Questions and answers on a computed minibinder for a citrus TIR domain

The target is a TIR domain-containing protein from Citrus sinensis; TIR domains are best known as signalling modules, including in plant immune receptors. The binder is a 75-residue minibinder made of three helices. No laboratory measurements enter this account: the structures and the binding effects are all computational predictions.

Target sequence: MGSALSSSSCKYDVFINFGGGDTRDNFTSHLVAALHDRNVKTFIDEEIRRGDEISTAISDAIEASKISVIIFSEDYASSKWCLNELLKILECKGKKGQIVIPVFYEVDPSDVCYQSGSFRDPFVMHEGQFQVHPENVQKWRDGLTEASLIVGLDSMDFR
Starting design: MSKEEKKKEKKIKFIERLAEVQELGNNMAYNNGFDLKKWEKIQKKYKEKFKKAKDIDEMLEILKEYEEDIEKEFR

Predicted structure:
Amino acid sequence: MGSALSSSSCKYDVFINFGGGDTRDNFTSHLVAALHDRNVKTFIDEEIRRGDEISTAISDAIEASKISVIIFSEDYASSKWCLNELLKILECKGKKGQIVIPVFYEVDPSDVCYQSGSFRDPFVMHEGQFQVHPENVQKWRDGLTEASLIVGLDSMDFR
Amino acid sequence: MSKEEKKKEKKIKFIERLAEVQELGNNMAYNNGFDLKKWEKIQKKYKEKFKKAKDIDEMLEILKEYEEDIEKEFR
């Protein structure tokens, strides 16, 4: 019997959750390349998404991953897709002990925690759009706050 | 390799090492009746230490301390 965290043959070693094009040509691409060089089975979805709901394929990929890396960036909270992936990642952490590594890429973790700075205006927009389902927006806020408290890579490149 | 590229490599190294350290702590916390409260306390301690780090080199040093404390608590 394997250990609790390595007990299953996960389809992926790492799932990458990222929100902005501001990281795809730089940090995110370097991370993915480094993982590929080490033969780490990595899921990264680069498709442009046009709905609010994540697909079953994405949900299954998150569930089938040993580790989820969350790359918080300036544009992250503008993406309802990223926020829904976040909720699924945190569900897997709670249910299955999935390891979650937040990366605060050029954003302050306190801005993620309190939805301030670059995380503020996206929530003004979301709250205006989701008047029928205010509990969904609150779940996103709670998810961001929860993720900001997980041990991760705090940004060293402020300014 | 440029200074910025070296910083990115160290950040990627930190991510890889942190995942290994978190796996170690989780294994010890869930296997053998481990006190989850102790594991949460250690994680909070190191979250606070990482916040105070001034650069990635200090982050990597704190990560070594983190791994050592986990191992010490579960000897």
């Amino acid at each position: 019997m394997g250990s609790a965290l390595s007990s299953s043959s996960c389809k992926y070693d790492v799932f990458i959750n990222f929100g902005g094009g501001d990281t795809r040509d730089n940090f995110t691409s370097h991370l993915v390349a480094a993982l590929h060089d080490r033969n780490v089975k990595t899921f990264i979805d680069e498709e442009i998404r046009r709905g609010d709901e994540i697909s079953t394929a994405i949900s299954d990929a998150i569930e089938a991953s040993k580790i989820s890396v969350i790359i918080f960036s300036e544009d992250y909270a503008s993406s309802k897709w990223c926020l829904n992936e976040l909720l699924k990642i945190l569900e897997c952490k709670g249910k299955k002990g999935q390891i979650v590594i937040p990366v605060f890429y050029e954003v302050d973790p306190s801005d993620v925690c309190y939805q301030s700075g670059s995380f503020r205006d996206p929530f003004v927009m979301h709250e205006g759009q989701f008047q029928v389902h205010p509990e969904n927006v609150q779940k996103w806020r709670d998810g961001l706050t929860e993720a900001s408290l997980i041990v991760g890579l705090d940004s060293m490149d402020f300014r | 390799m440029s200074k910025e590229e070296k910083k990115k490599e160290k950040k990627i190294k930190f991510i890889e090492r942190l995942a290994e350290v978190q796996e170690l702590g989780n294994n010890m916390a869930y296997n053998n009746g481990f006190d989850l409260k102790k594991w949460e306390k250690i994680q909070k301690k190191y979250k606070e230490k990482f916040k105070k780090a001034k650069d990635i080199d200090e982050m990597l040093e704190i990560l070594k301390e983190y791994e050592e404390d986990i191992e010490k608590e579960f000897r």

How does the starting design sit? In the model, helix 1 provides most of the contact. Binder Ile12, Ile15, Leu18 and Ala19 lie against a greasy target surface that includes Phe27, Leu31, Ile67, Ile101 and Val103. Binder Glu16 pairs with target Arg38, and binder Glu23 with target Lys66. Helix 2 adds Lys47 and Phe50 against the target loop at 148 to 151, and helix 3 adds Met59 against target Leu153. Each mutant below is built from the current lead, meaning the best design so far, and replaces it only if it is predicted to be better.

1. What does reversing a charge in the middle of helix 1 do, with the edit p.Glu16Lys?
Result: The edit is predicted to be strongly damaging, and the starting design remains the current lead. Glu16 packs on target Arg38 and forms a salt bridge with it. Lys16 still packs there, but now sets one positive charge beside another. Repulsion in place of attraction is the likely reason for the loss.

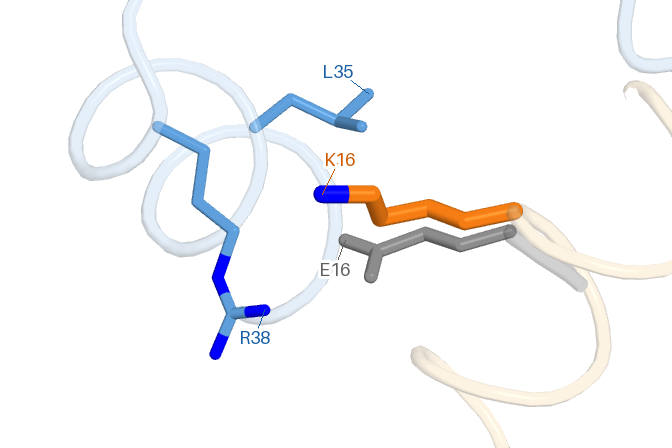
Close-up of p.Glu16Lys with target residues Leu35 and Arg38; the old side chain is gray, the new one orange and the target blue. Only one of the repeated predictions is pictured each time, with dashes for its possible hydrogen bonds; the description keeps to bonds found in a majority of the models.

2. Can two neighbouring charges near the start of helix 1 be replaced by neutral amides, with p.Lys8Gln and p.Glu9Gln together?
Result: Predicted affinity is higher, and this mutant becomes the current lead. Lys8 packs on target His30, while Gln8 packs on both His30 and Phe27. Residue 9 has no steady target contact before or after. The wider packing at position 8 may contribute, but the edits are made together, so the gain cannot be assigned to either one.

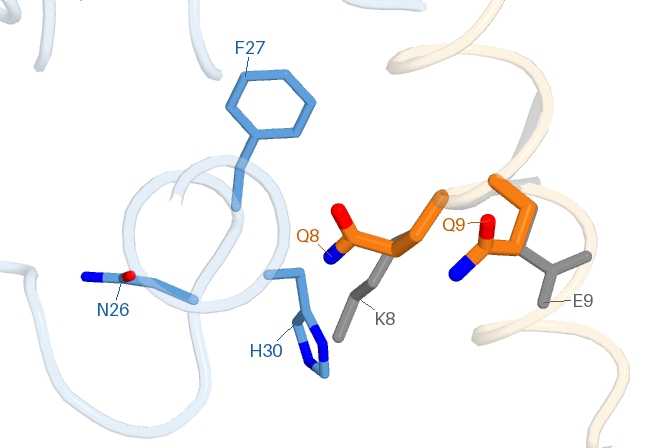
Close-up of p.Lys8Gln and p.Glu9Gln with target residues Asn26, Phe27 and His30.

3. Does a greasy side chain suit the far half of helix 1, with p.Gln22Leu?
Result: This mutant is expected to be a much weaker binder, so the current lead stays. Both Gln22 and Leu22 pack on target Ile99, so the direct contact hardly explains the drop. Changes appear nearby: binder Leu18 no longer packs on Gly152, and binder Asn26 loses its hydrogen bond to the backbone of Gly97. Lys47 also moves its backbone partner from Ser148 to Leu149. These losses may matter more than the extra grease.

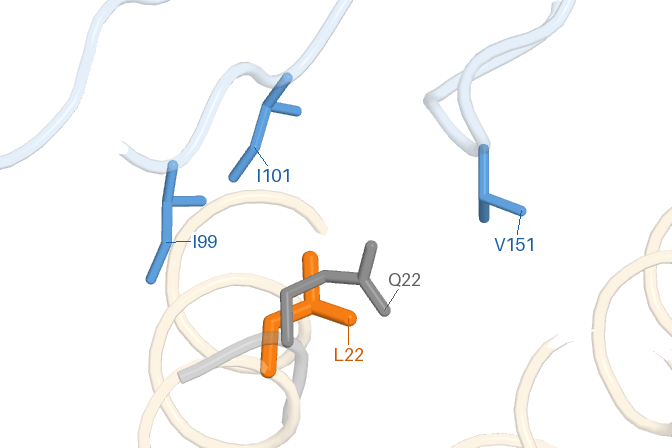
Close-up of p.Gln22Leu with target residues Ile99, Ile101 and Val151.

4. What does one added hydroxyl do on the aromatic ring at position 14 of helix 1, with p.Phe14Tyr?
Result: By the score, the mutant is far inferior, and the current lead is unchanged. Phe14 packs on target Leu153. Tyr14 keeps that packing and gains a hydrogen bond to the backbone of Gly152, yet binder Lys47 loses its hydrogen bonds to the backbones of Ser148 and Ile150. One new polar contact does not seem to repay the two lost ones.

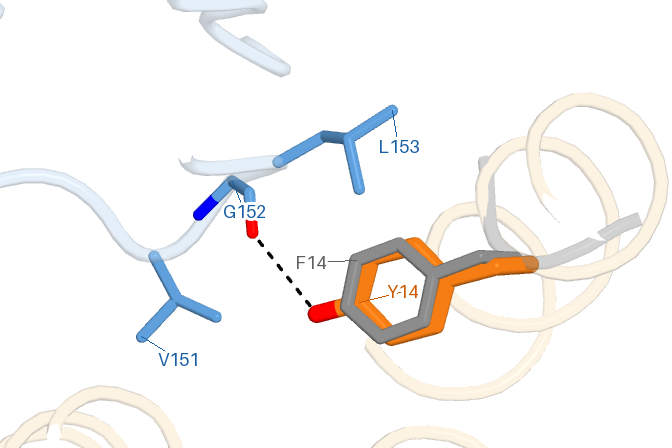
Close-up of p.Phe14Tyr with target residues Val151, Gly152 and Leu153.

5. What if an aromatic ring enters helix 1 while helix 2 swaps one positive residue for another, with p.Lys11Tyr and p.Lys47Arg?
Result: The pair is predicted to be damaging, and the current lead holds. Tyr11 packs on target Phe27, Leu153 and Phe158, where Lys11 reaches only Leu153. Arg47, however, keeps packing on Leu149 alone, losing Ile150 and Val151, and makes one backbone hydrogen bond, to Leu149, in place of those to Ser148 and Ile150. Binder Ile12 and Ile15 also lose contacts with His30 and Phe27. The losses plausibly outweigh the new ring contacts, though the two edits are not separated here.

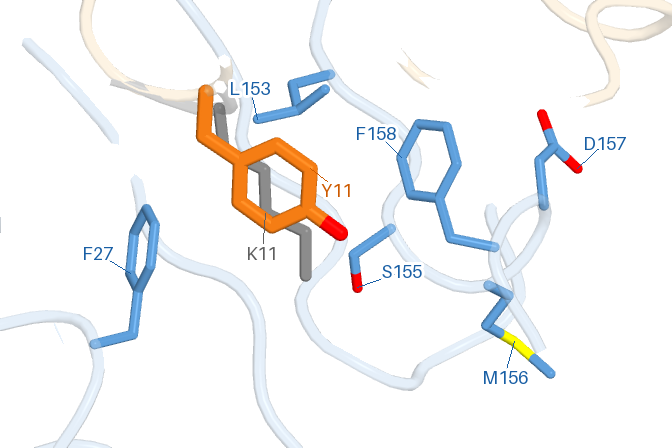
Close-up of p.Lys11Tyr with target residues Phe27, Leu153, Ser155, Met156, Asp157 and Phe158.

6. Can helix 1 give up bulk at one position and gain it at another, with p.Leu18Ala and p.Glu23Ile?
Result: A large predicted loss follows, and the current lead is kept. Leu18 packs on target Ile101, Val151 and Gly152, and Glu23 forms a salt bridge with Lys66. The model does not place the mutant reliably, so its new contacts cannot be read. Losing both greasy bulk and a charge pair could explain the result, but the share of each edit is unknown.

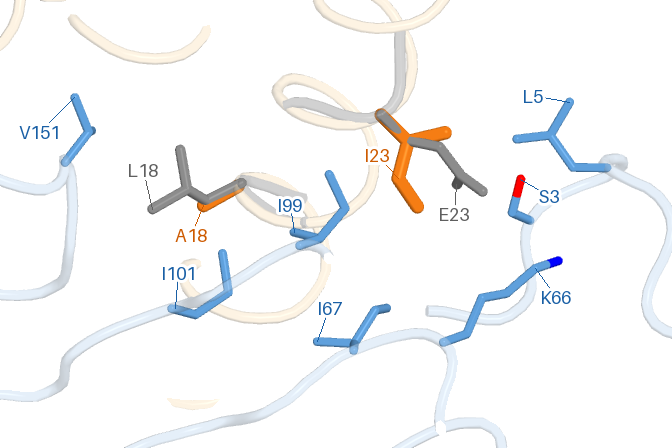
Close-up of p.Leu18Ala and p.Glu23Ile, laid onto the earlier design's pose, with target residues Ser3, Leu5, Lys66, Ile67, Ile99, Ile101 and Val151.

7. Is there room for a larger side chain at the small position 19 of helix 1, with p.Ala19Leu?
Result: The edit is predicted to be severely damaging, and the current lead stays in place. Ala19 packs closely on target Ile101. With Leu19 the model no longer settles on a dependable placement, so no replacement contacts can be described. A side chain too large for the space is the simplest inference.

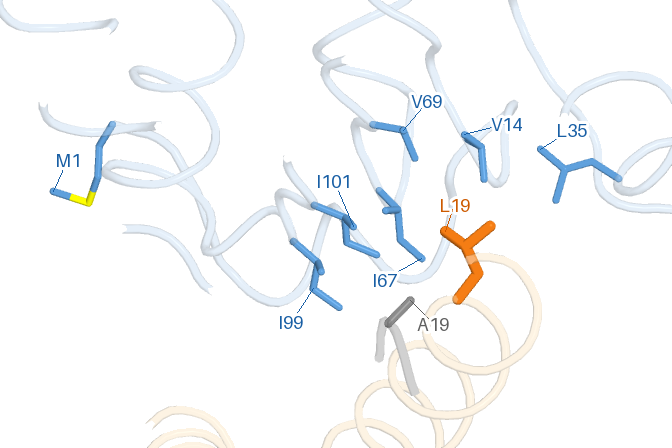
Close-up of p.Ala19Leu with target residues Met1, Val14, Leu35, Ile67, Val69, Ile99 and Ile101.

8. Does a negative charge help in the loop after helix 2, with p.Ala53Glu?
Result: The edit is predicted to be tolerated, with no clear change, so the current lead is not replaced. Neither Ala53 nor Glu53 holds a steady contact with the target through its side chain, which fits the neutral outcome.

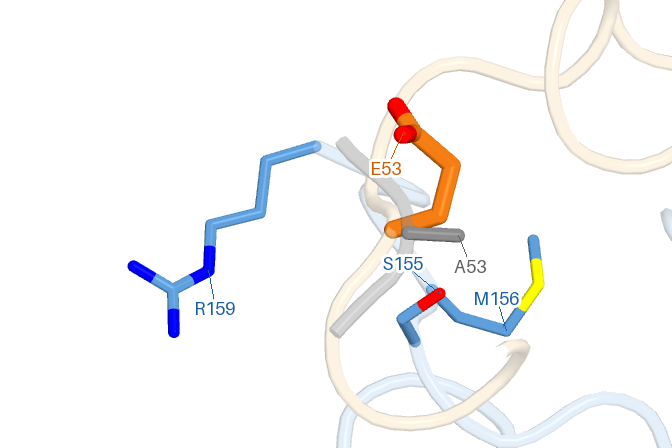
Close-up of p.Ala53Glu with target residues Ser155, Met156 and Arg159.

9. Does a longer amide work near the end of helix 1, with p.Asn26Gln?
Result: Predicted affinity is about level, and the current lead remains. Both Asn26 and Gln26 hydrogen-bond to the backbone of target Gly97, although packing moves from Ile99 to Gly97. Elsewhere, binder Lys11 and the backbone of binder Ile56 gain hydrogen bonds to Asp157, while Lys47 loses its bond to the backbone of Ile150 and its packing on Val151. Keeping the same amide group probably preserves the key contact.

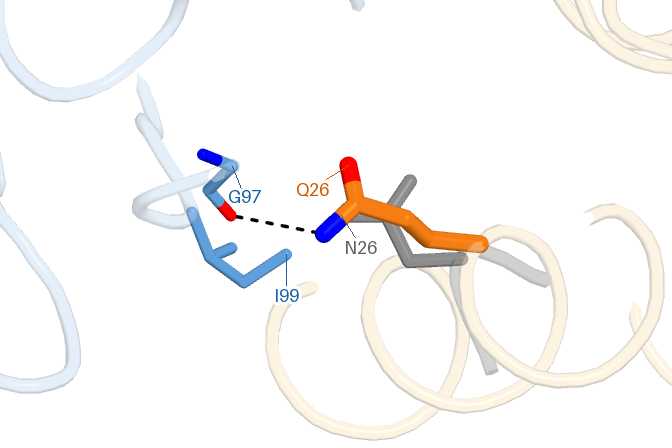
Close-up of p.Asn26Gln with target residues Gly97 and Ile99.

10. Can position 18 of helix 1 carry a long, charged side chain, with p.Leu18Arg?
Result: The mutant is expected to be a far weaker binder, leaving the current lead as it is. Leu18 packs on target Ile101, Val151 and Gly152. Arg18 yields no trustworthy placement, so its own contacts stay unknown. A positive charge is a poor match for this mostly greasy patch, which may account for the loss.

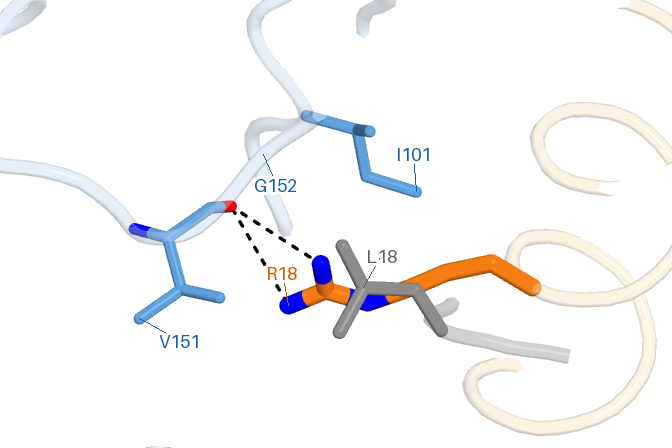
Close-up of p.Leu18Arg with target residues Ile101, Val151 and Gly152.

11. What if position 22 of helix 1 takes a negative charge at nearly the same size, with p.Gln22Glu?
Result: A large predicted loss again, and the current lead stands. Gln22 and Glu22 both pack on target Ile99, and no other contact change is seen, so the contacts do not explain the drop. A charge beside isoleucine may be costly, but greasy Leu22 fares badly too, so charge cannot be the whole story at this position.

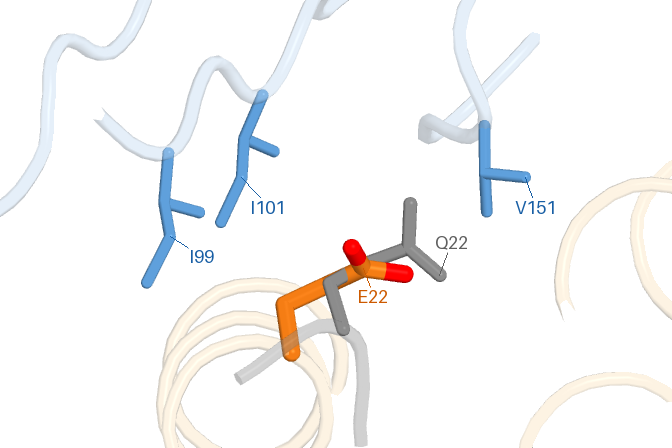
Close-up of p.Gln22Glu with target residues Ile99, Ile101 and Val151.

12. Can helix 3 trade a flexible greasy side chain for an aromatic one, with p.Met59Tyr?
Result: The edit is predicted to be tolerated, neither better nor worse to any clear degree, and the current lead is retained. Met59 packs on target Leu153. Tyr59 does the same and adds a hydrogen bond to the backbone of Asp154. The extra bond brings no visible benefit, and the contacts do not show why.

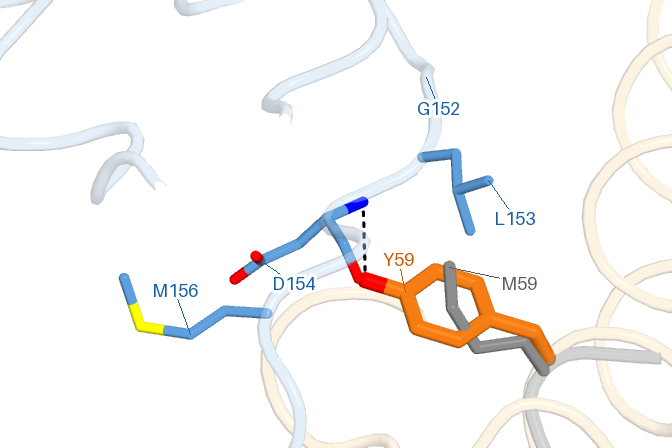
Close-up of p.Met59Tyr with target residues Gly152, Leu153, Asp154 and Met156.

13. What does a ring that can also hydrogen-bond do near the end of helix 2, with p.Lys51His?
Result: The edit is predicted to be advantageous, and this mutant becomes the current lead. Lys51 makes only marginal contact with target Asp154 and Arg159. His51 packs on both and on Pro109, its side chain hydrogen-bonds to Asp154 and Arg159, and its backbone also bonds to Arg159. Nearby, Lys47 gains a salt bridge with Asp154, and the backbones of Ala53 and Lys54 bond to those of Met156 and Asp157. Ile12 loses His30, and Lys47 loses the backbone of Ile150. A side chain able to pack and hydrogen-bond at once seems to suit this mixed corner.

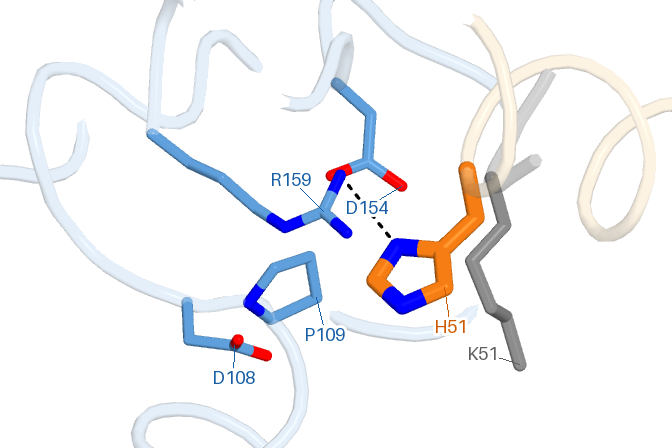
Close-up of p.Lys51His with target residues Asp108, Pro109, Asp154 and Arg159.

14. How does the ring at position 11 fare beside a charge reversal near the start of helix 1, with p.Glu4Lys and p.Lys11Tyr?
Result: The pair comes out about equal to the current lead, which is kept. Lys11 now packs on target Leu153 and Phe158, and Tyr11 adds Phe27. Residue 4 touches nothing steadily in either form, but binder Lys7 gains a salt bridge with Asp157. These added contacts bring no clear predicted gain.

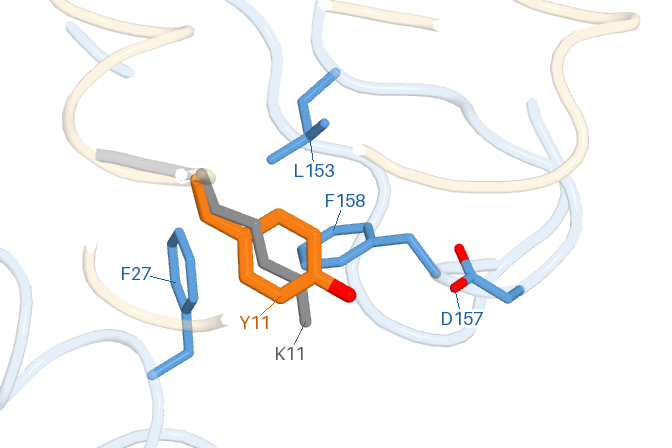
Close-up of p.Lys11Tyr with target residues Phe27, Leu153, Asp157 and Phe158.

15. And what does that ring do alone, with p.Lys11Tyr?
Result: Alone, it is inferior by the score, and the current lead survives. Tyr11 adds packing on target Phe27 and a hydrogen bond to Asp157. At the same time, Ala19 loses Ile67, Lys47 loses its salt bridge with Asp154, and His51 loses Pro109. The local gain may come at the expense of contacts elsewhere.

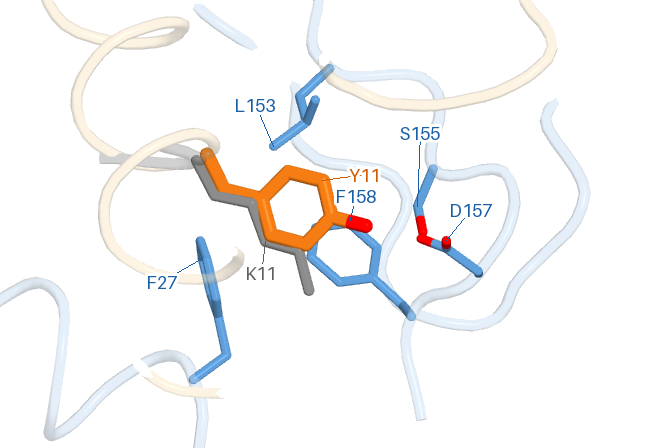
Close-up of p.Lys11Tyr with target residues Phe27, Leu153, Ser155, Asp157 and Phe158.

16. Does the ring do better when position 23 turns greasy, with p.Lys11Tyr and p.Glu23Leu?
Result: The double mutant is predicted to bind much more weakly, so the current lead carries on. Leu23 packs on target Ala4, Leu5, Lys66 and Ile99, where Glu23 has only a marginal contact with Ile99. Tyr11 packs on Leu153, Ser155 and Phe158 and bonds to the backbone of Ser155. But the whole binder shifts: Ala19 loses Ile101, Ile12 loses Leu31's neighbour Ala34, and Lys47 loses the backbone of Ser148. That shift may undo more than the new packing supplies.

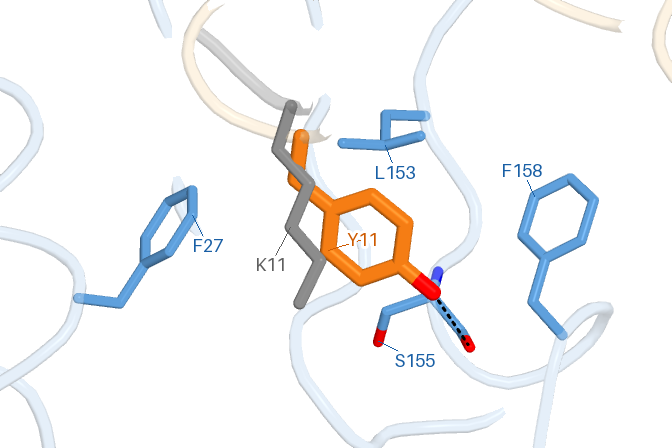
Close-up of p.Lys11Tyr with target residues Phe27, Leu153, Ser155 and Phe158.

17. Can helix 1 shed an amide while helix 2 gains a negative charge, with p.Gln8Ala and p.Gln43Asp?
Result: A predicted loss, and the current lead is not displaced. Ala8 still packs on target His30, as Gln8 does, and Asp43 packs on Val151, which Gln43 only grazes. Met59 gains Met156, but Ala19 loses Ile67 and Ile101, and Lys47 loses its salt bridge with Asp154. Those losses fit the result, though neither edit can be singled out.

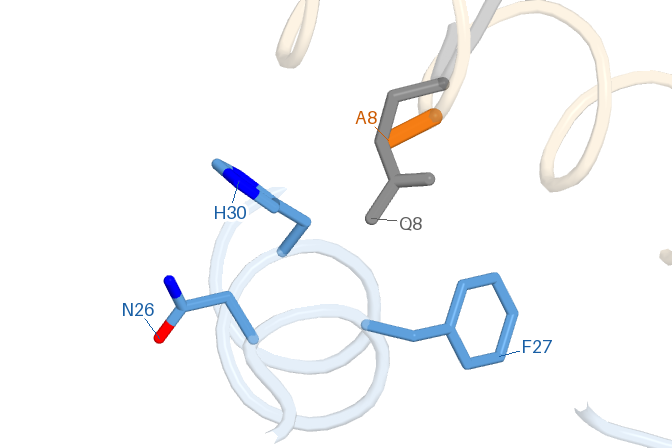
Close-up of p.Gln8Ala with target residues Asn26, Phe27 and His30.

Which design is the overall best? It is the mutant carrying p.Lys8Gln, p.Glu9Gln and p.Lys51His, and it is predicted to be far superior to the starting design.

Final design: MSKEEKKQQKKIKFIERLAEVQELGNNMAYNNGFDLKKWEKIQKKYKEKFHKAKDIDEMLEILKEYEEDIEKEFR

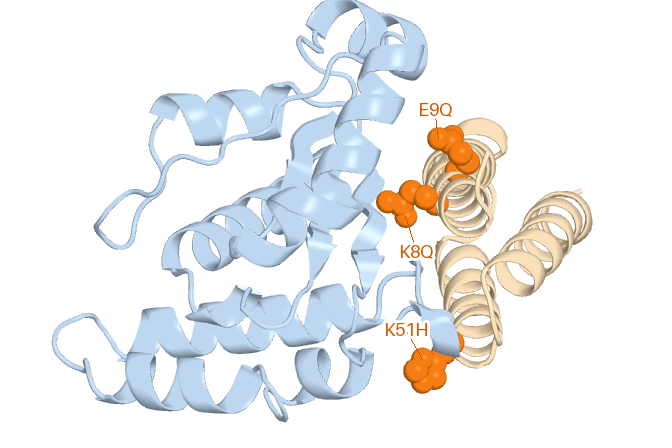
The whole final complex, with the target pale blue, the binder pale orange and the side chains that differ from the start shown as orange spheres.

What does this target want from a binder? The predictions favor a helix 1 that fits closely against the greasy surface. Position 18 favors leucine over arginine, and position 19 favors small alanine over leucine. Position 14 favors phenylalanine, since even tyrosine is costly. Position 16 favors a negative charge facing target Arg38; a positive one should be avoided. Position 22 favors glutamine over both leucine and glutamate, for reasons the contacts leave open.

On helix 2, the predictions favor histidine at position 51, where it meets target Pro109, Asp154 and Arg159. Lysine at 47 makes useful-looking contacts with the 148 to 154 loop, but arginine there is tried only alongside another edit. Glutamine at 8 belongs to a favorable pair, and the case against alanine there is equally shared. Position 23 is also unresolved: both greasy replacements come with other edits and lose badly. Tyrosine at 11 is best avoided, as it brings no predicted gain in any combination and a loss alone. Positions 26, 53 and 59 tolerate the changes tried. The broader lesson is that a new contact helps only if the rest of the interface stays in place.